Interviewer: The target is an HTH LytTR-type domain-containing protein from Bacillales.

Target sequence: MIEQIKQNYISLIGLKEETTYSLIADDLYYIESVDSKTFIYDENHVYESNKKLYELEKLLESTHFIRISKNLIVNTMYVDHVRALFNGRFEATLTNGEKVIVNRHYAKSFKEKFLK

Starting nanobody, numbered sequentially: EVQLVESGGGLVQPGGSLRLSCVGSGRTFDIDAMGWYRQAPGQEPEFLARIRSRSIGLYADSVKGRFTISRDLAKSTVYLQMDYLKPEDTAVYYCNAEVDDEPDDAWGQGTQVTVSS

Folding the sequences together gives this model.
Amino acid sequence: MIEQIKQNYISLIGLKEETTYSLIADDLYYIESVDSKTFIYDENHVYESNKKLYELEKLLESTHFIRISKNLIVNTMYVDHVRALFNGRFEATLTNGEKVIVNRHYAKSFKEKFLK
Amino acid sequence: EVQLVESGGGLVQPGGSLRLSCVGSGRTFDIDAMGWYRQAPGQEPEFLARIRSRSIGLYADSVKGRFTISRDLAKSTVYLQMDYLKPEDTAVYYCNAEVDDEPDDAWGQGTQVTVSS
Repeated sequence: MIEQIKQNYISLIGLKEETTYSLIADDLYYIESVDSKTFIYDENHVYESNKKLYELEKLLESTHFIRISKNLIVNTMYVDHVRALFNGRFEATLTNGEKVIVNRHYAKSFKEKFLK
Repeated sequence: EVQLVESGGGLVQPGGSLRLSCVGSGRTFDIDAMGWYRQAPGQEPEFLARIRSRSIGLYADSVKGRFTISRDLAKSTVYLQMDYLKPEDTAVYYCNAEVDDEPDDAWGQGTQVTVSS
């Protein structure tokens, strides 16, 4: 039963302090590319992924995750509120207080995903 | 244009502490994230830490537990608190910023940190 229920959610592999974790996508806040490496954030921790940002974007395409800039994918489940900025950009404040910027080229797709 | 100016480097004994500051100016509203790198003579630049707003910092394994990054968004300033410094931490420390819609990061000119008896 539990194994079959897991079939309806997505898990990602994350590395932290030489330990490998299975991370449930719905618990994750955002994913970013930094210095050619990919990092996955939950509410309070960061993990390294062995996948590129575009690979994770594809794995997460059926979820509430959406690309919001060249280097950043956000889980819209954890967006608390959004504030308009200049030049068609948005500031999204996550439920843990983190603020991320939605680039103007991604704003339309972000709003479609967030407002669903 | 974003300009970055580092400060706080200097000479310190092993086991000591330093706090680096980096102040941004110009188009600071467009800064998405700020971070720190270092480069020792004859070595490739090394990523140290990065932060977007004021929450979780990302750290290289070599400095976890000893270095703490923080950011004051109102002052467009990022800090690097460096504790338990070792001779191998000797390097020029560079601040950088990811600027929205720019292909390249902005970089400071660097500040020297020397850890020696």

Designer: All structures and binding effects here are computed, not measured, and may be mistaken.

Interviewer: The binder's Arg52, in CDR2, forms a salt bridge with the target's Glu32 and rests against its Leu72. Would changing arginine 52 to tyrosine hurt the grip?

Designer: Yes, predicted binding is far weaker, with no reliable placement on the target. Tyrosine is uncharged, so the lost salt bridge is a likely cause.

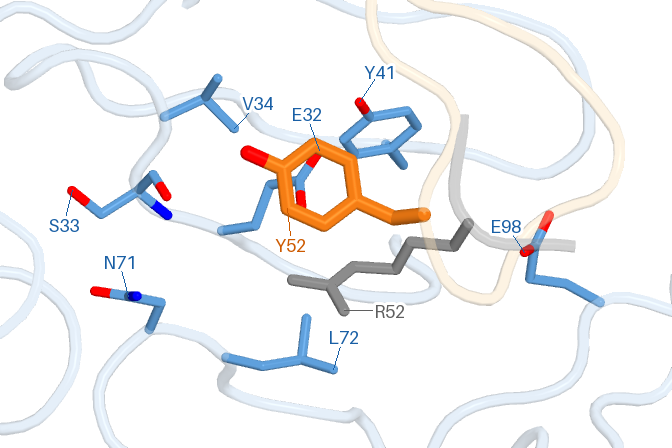
Arginine 52 to tyrosine, overlaid near target Glu32 and Leu72, with the old side chain gray, the new orange and target residues blue. Only one of the repeated predictions is pictured each time, with dashes for its possible hydrogen bonds; only those that persist from model to model count as bonds in the text.

Interviewer: Next come aspartate 30 to tyrosine in CDR1, with arginine 50 to valine and glycine 57 to proline in CDR2. On the target, Asp30 pairs with Arg89, Arg50 contacts Glu32 and Val34, and Gly57 grazes Val46. How should this rank?

Designer: Below the starting design, by prediction. Tyr30 hydrogen-bonds to target Asn87 and Val50 still meets Val34, but two salt bridges and the hydrogen bonds of binder Ser53 disappear. Those losses probably outweigh the gains.

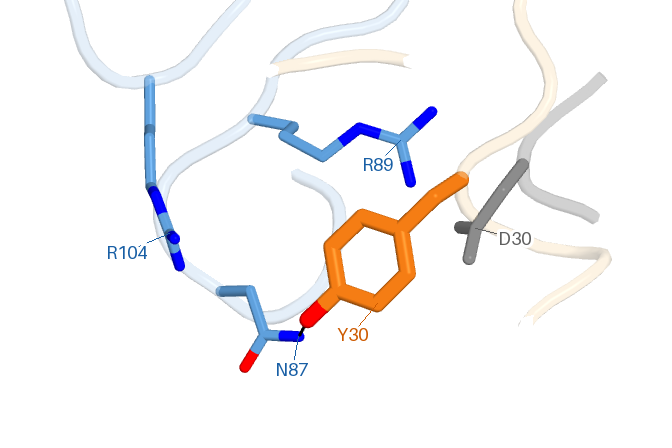
Aspartate 30 to tyrosine, with target Asn87 and Arg89.

Interviewer: Take phenylalanine 29 to leucine, arginine 50 to phenylalanine and arginine 52 to glutamate. Phe29 lies against target Leu85, and both arginines pair with target Glu32. Favourable or unfavourable?

Designer: Strongly unfavourable in the model, which finds no convincing complex. Removing both positive charges and bringing an acid toward Glu32 is a plausible explanation.

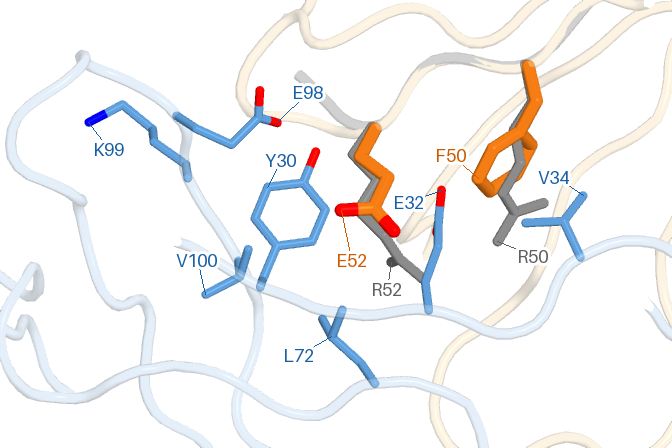
Arginine 52 to glutamate and arginine 50 to phenylalanine, overlaid near target Glu32 and Val34.

Interviewer: Ser53 in CDR2 hydrogen-bonds to the target's Glu98 and Lys99 backbone. I need something at least as good as the working design. Does serine 53 to threonine qualify?

Designer: Yes, it is predicted to roughly match it. Threonine keeps the hydroxyl and the same contacts. Without a gain, the starting design stays.

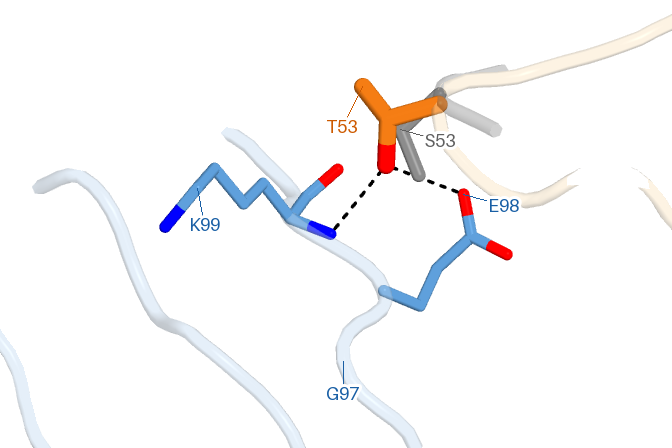
Serine 53 to threonine, with target Glu98 and Lys99.

Interviewer: Asp101 in CDR3 hydrogen-bonds to target Asn103 and pairs with Arg104. Would aspartate 101 to glutamate weaken binding?

Designer: No, it should hold steady. The longer acid loses the hydrogen bond but keeps the salt bridge and leans on Arg104, apparently an even trade. Aspartate stays.

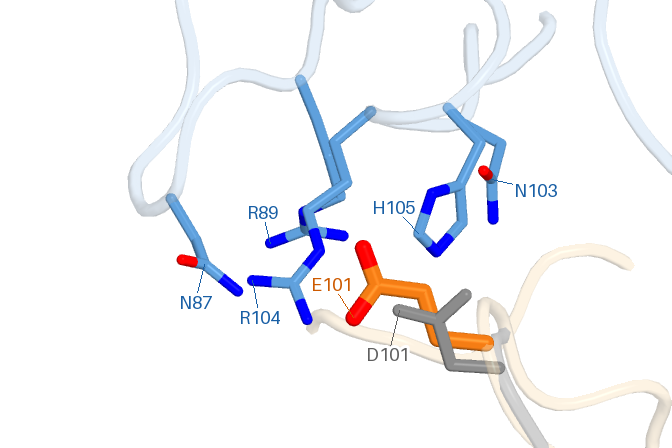
Aspartate 101 to glutamate, with target Asn103 and Arg104.

Interviewer: Now serine 53 to threonine joins arginine 54 to glycine and, in CDR3, proline 103 to glutamine. Ser53 holds target Glu98 and Lys99, while the other two have no stable partners. Where does this rank?

Designer: Higher in the predictions, so it becomes the working design. Gly54's backbone takes over hydrogen bonding to target Glu98, and binder Asp101 trades Arg104 for the target's Lys70. Gln103 makes no lasting contact. Threonine alone is neutral, so the other replacements probably matter, perhaps by loosening their loops.

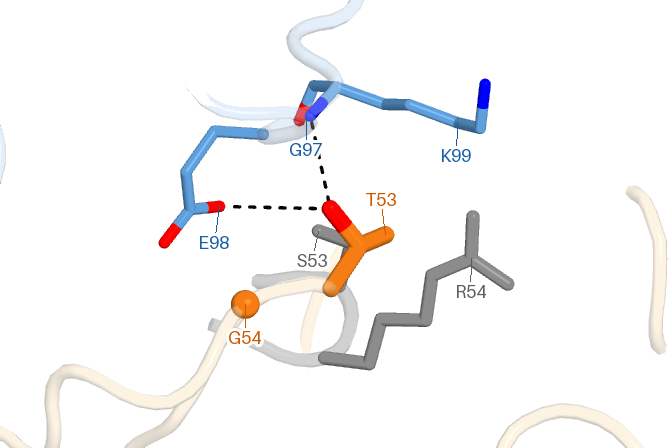
Serine 53 to threonine and arginine 54 to glycine, with target Glu98 and Lys99.

Interviewer: Consider aspartate 32 to phenylalanine, serine 55 to phenylalanine and leucine 58 to phenylalanine. On the target, Asp32 meets Ile101, Ser55 brushes Glu98, and Leu58 sits against Val34, Phe39 and Val46. Is that favourable?

Designer: No, it is predicted to be very unfavourable, with no dependable binding position. Three added rings may crowd the interface, though none can be singled out.

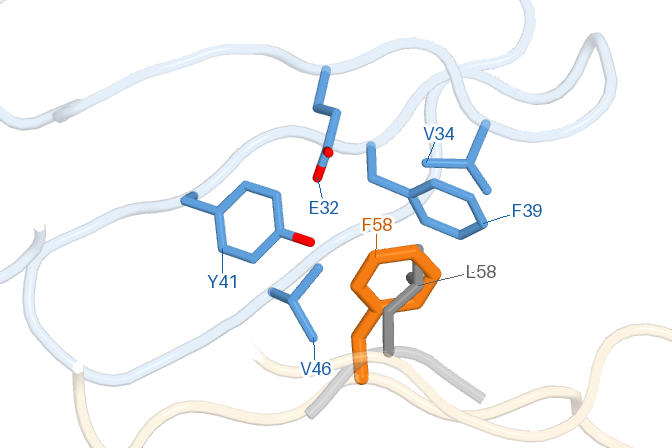
Leucine 58 to phenylalanine, with target Val34, Phe39 and Val46.

Interviewer: Ile31 in CDR1 has no consistent target contact. Does isoleucine 31 to leucine at least equal the working design?

Designer: Yes, the model has it surpassing that design, and it is carried forward. Leu31 reaches target Glu91, Lys99 and Ile101, although binder Asp30 and Asp32 lose contacts. Branching farther from the backbone seems to suit these strands.

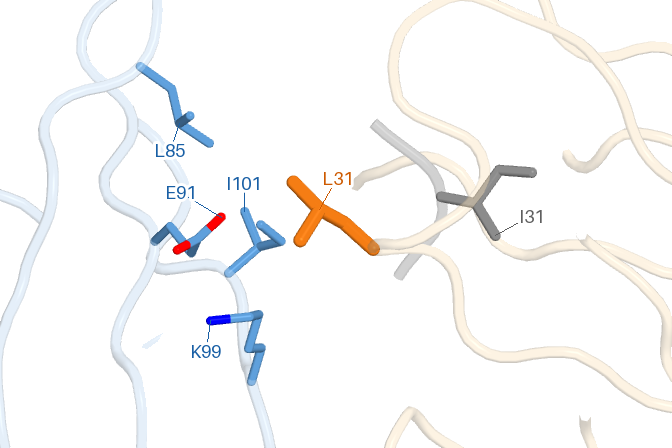
Isoleucine 31 to leucine, with target Glu91, Lys99 and Ile101.

Interviewer: The binder's Gln103 has no steady partner either. Would glutamine 103 to aspartate cost any grip?

Designer: Yes, binding is expected to weaken, so glutamine stays. Asp103 makes a backbone hydrogen bond to target Lys70, but binder Asp101 loses its own bond there and its contact with Ser69. The new contact may displace a more useful arrangement.

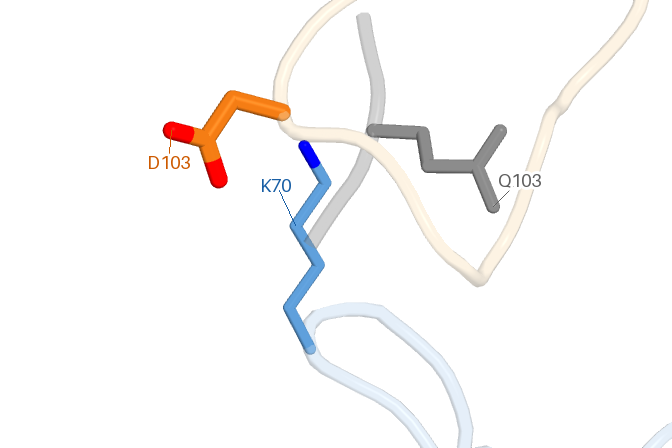
Glutamine 103 to aspartate, overlaid beside target Lys70.

Interviewer: How do glycine 54 to alanine, glycine 57 to leucine and aspartate 101 to glutamate rank together? The glycines skim target Glu98 and Val46, while Asp101 now engages Ser69, Lys70 and Asn103.

Designer: Far below the working design, as modelled. Ala54 and Leu57 add nothing, and Glu101 only rests on target Asn103, without hydrogen bonds. Glutamate, tolerated earlier, may be too long for this newer arrangement, but losing the glycines could also matter.

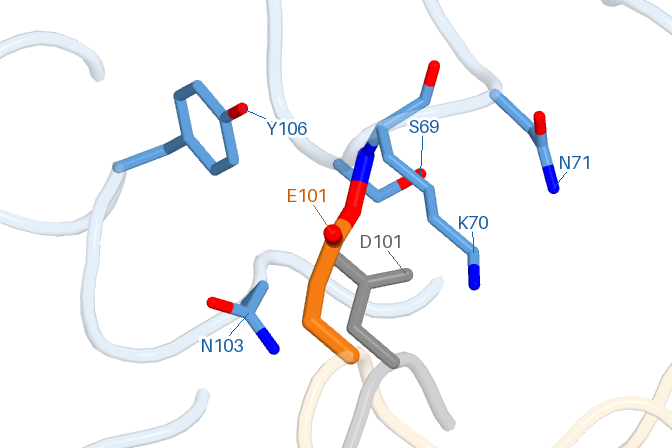
Aspartate 101 to glutamate, with target Ser69, Lys70 and Asn103.

Interviewer: Ser55 in CDR2 now has no persistent contact. Is serine 55 to glycine favourable?

Designer: Favourable, the prediction says, and it joins the working design. Gly55 only grazes target Glu98, but binder Thr53 now bonds backbone to backbone with Lys99, and Asp30 gains a backbone bond to target Arg89. Leu31 loses some packing. Extra flexibility may let the loop settle against the target's strand.

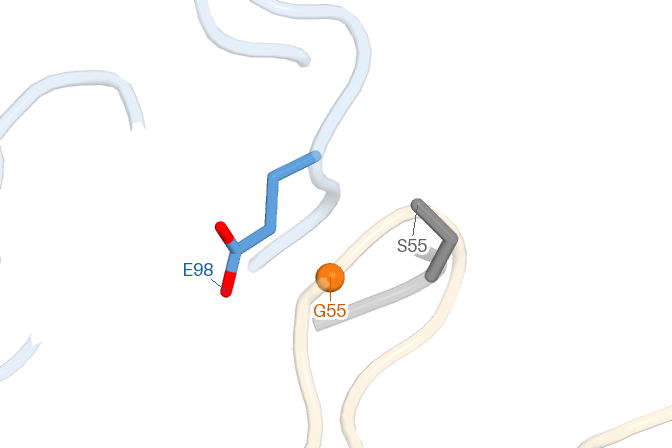
Serine 55 to glycine, overlaid beside target Glu98.

Interviewer: Try phenylalanine 29 to tyrosine, aspartate 30 to asparagine and glycine 54 to threonine. On the target, Phe29 now meets Phe86, Asp30 pairs with Arg89, and Gly54 skims Gly97 and Glu98. Does this keep up with the working design?

Designer: No, it is predicted to fall far short. Tyr29 leaves Phe86, Asn30 hydrogen-bonds to Arg89 without a salt bridge, and Thr54 gains nothing. Binder Thr53 also loses its backbone pairing. Several losses probably add up.

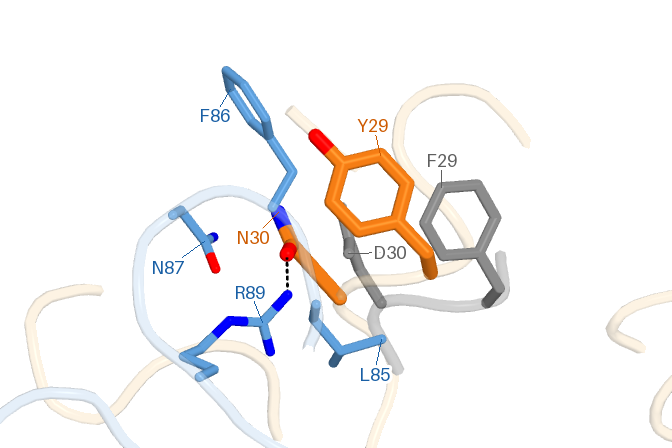
Aspartate 30 to asparagine and phenylalanine 29 to tyrosine, with target Phe86 and Arg89.

Interviewer: Would arginine 52 to tyrosine, isoleucine 56 to leucine and leucine 58 to glutamine hurt? Arg52 contacts the target's Tyr30, Glu32 and Leu72; Ile56 its Tyr41, His45 and Val46; and Leu58 its Val34 and Phe39.

Designer: Yes, severely in the model, which cannot place the binder with confidence. Tyr52 does that alone in the starting design, so this says little about the other two.

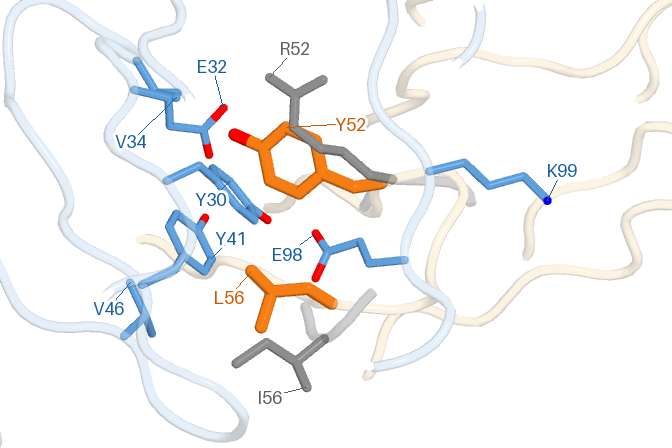
Arginine 52 to tyrosine and isoleucine 56 to leucine, overlaid near target Glu32, Tyr41 and Val46.

Interviewer: Rank aspartate 30 to tryptophan, threonine 53 to aspartate and, in CDR3, aspartate 100 to serine. Asp30 pairs with target Arg89, Thr53 holds Lys99, and Asp100 brushes Arg89 and Asn103.

Designer: Its predicted place is far below the working design. Trp30 lies against target Asn87 and Arg89, Asp53 keeps the backbone pairing, and Ser100 hydrogen-bonds to Arg89 and Asn103. These contacts may not repay removing two acids from around Arg89 and adding one near target Glu98.

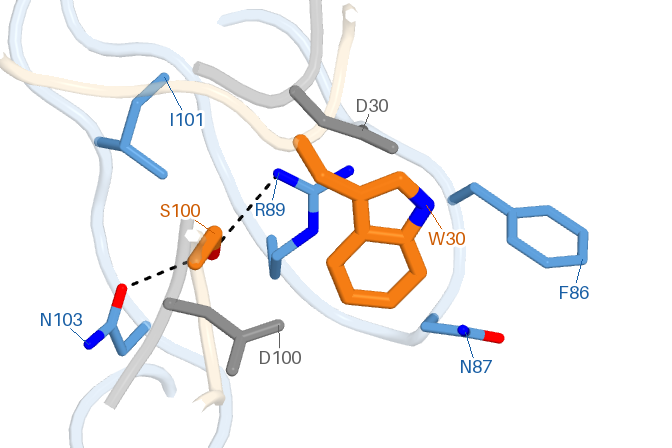
Aspartate 30 to tryptophan and aspartate 100 to serine, with target Arg89 and Asn103.

Interviewer: The binder's Phe29 rests on target Phe86. Is phenylalanine 29 to serine favourable?

Designer: It is computed to be unfavourable and is not kept. Ser29 finds no stable partner, and binder Asp30, Thr53 and Val99 lose backbone hydrogen bonds to the target. In this setting, the ring may help position the loops.

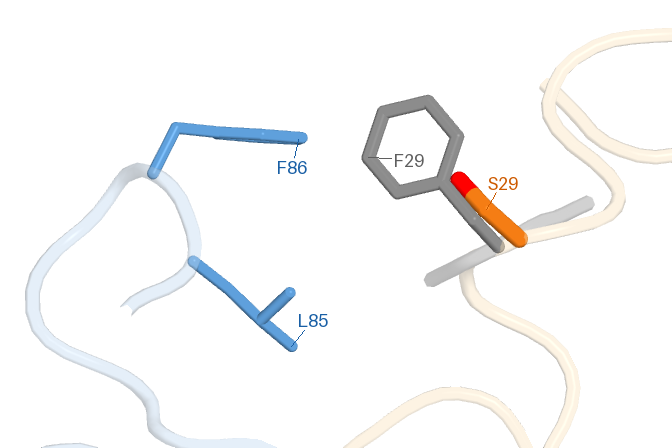
Phenylalanine 29 to serine, with target Leu85 and Phe86.

Interviewer: Combine phenylalanine 29 to serine with methionine 34 to valine in CDR1 and aspartate 104 to proline in CDR3. Only Phe29 has a steady target partner, Phe86. Does this meet the working design's standard?

Designer: Yes, it is predicted to exceed it, and all three are kept. Ser29 grazes target Arg83 and Glu91, and binder Asp100 gains a salt bridge to Arg89. Val34 and Pro104 make no lasting target contact, so the contacts hardly explain the reversal. One or both may reshape the loops.

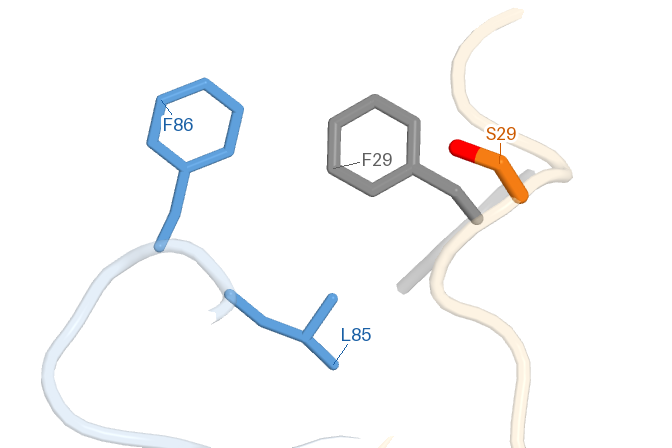
Phenylalanine 29 to serine within the combined design, with target Leu85 and Phe86.

Interviewer: Which design is best overall?

Designer: That one, predicted to bind far better than the start, with a confidently modelled interface. It carries Ser29, Leu31, Val34, Thr53, Gly54, Gly55, Gln103 and Pro104.

Final sequence: EVQLVESGGGLVQPGGSLRLSCVGSGRTSDLDAVGWYRQAPGQEPEFLARIRTGGIGLYADSVKGRFTISRDLAKSTVYLQMDYLKPEDTAVYYCNAEVDDEQPDAWGQGTQVTVSS

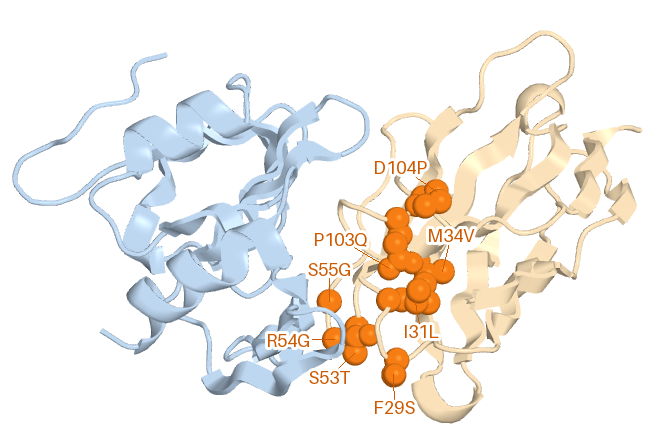
The final complex, with the target pale blue, the binder pale orange and changed side chains as orange spheres.

Interviewer: What does this target want from a binder?

Designer: The predictions favour arginines at binder positions 50 and 52 facing target Glu32, acids at 30 and 100 facing Arg89, and an acid at 102 facing Arg104. Binder Asp101 fits against the target's Ser69, Lys70 and Asn103. Hydrophobic Phe47, Ile56 and Leu58 cover the target's Val34, Phe39, Tyr41 and Val46.

They also favour leucine at binder position 31, serine or threonine at 53 beside target Lys99, and glycines at 54 and 55. They argue against giving up the charge pairs, especially Arg52's, adding several bulky residues at once, placing aspartate at 103, or shrinking Phe29 without accompanying changes.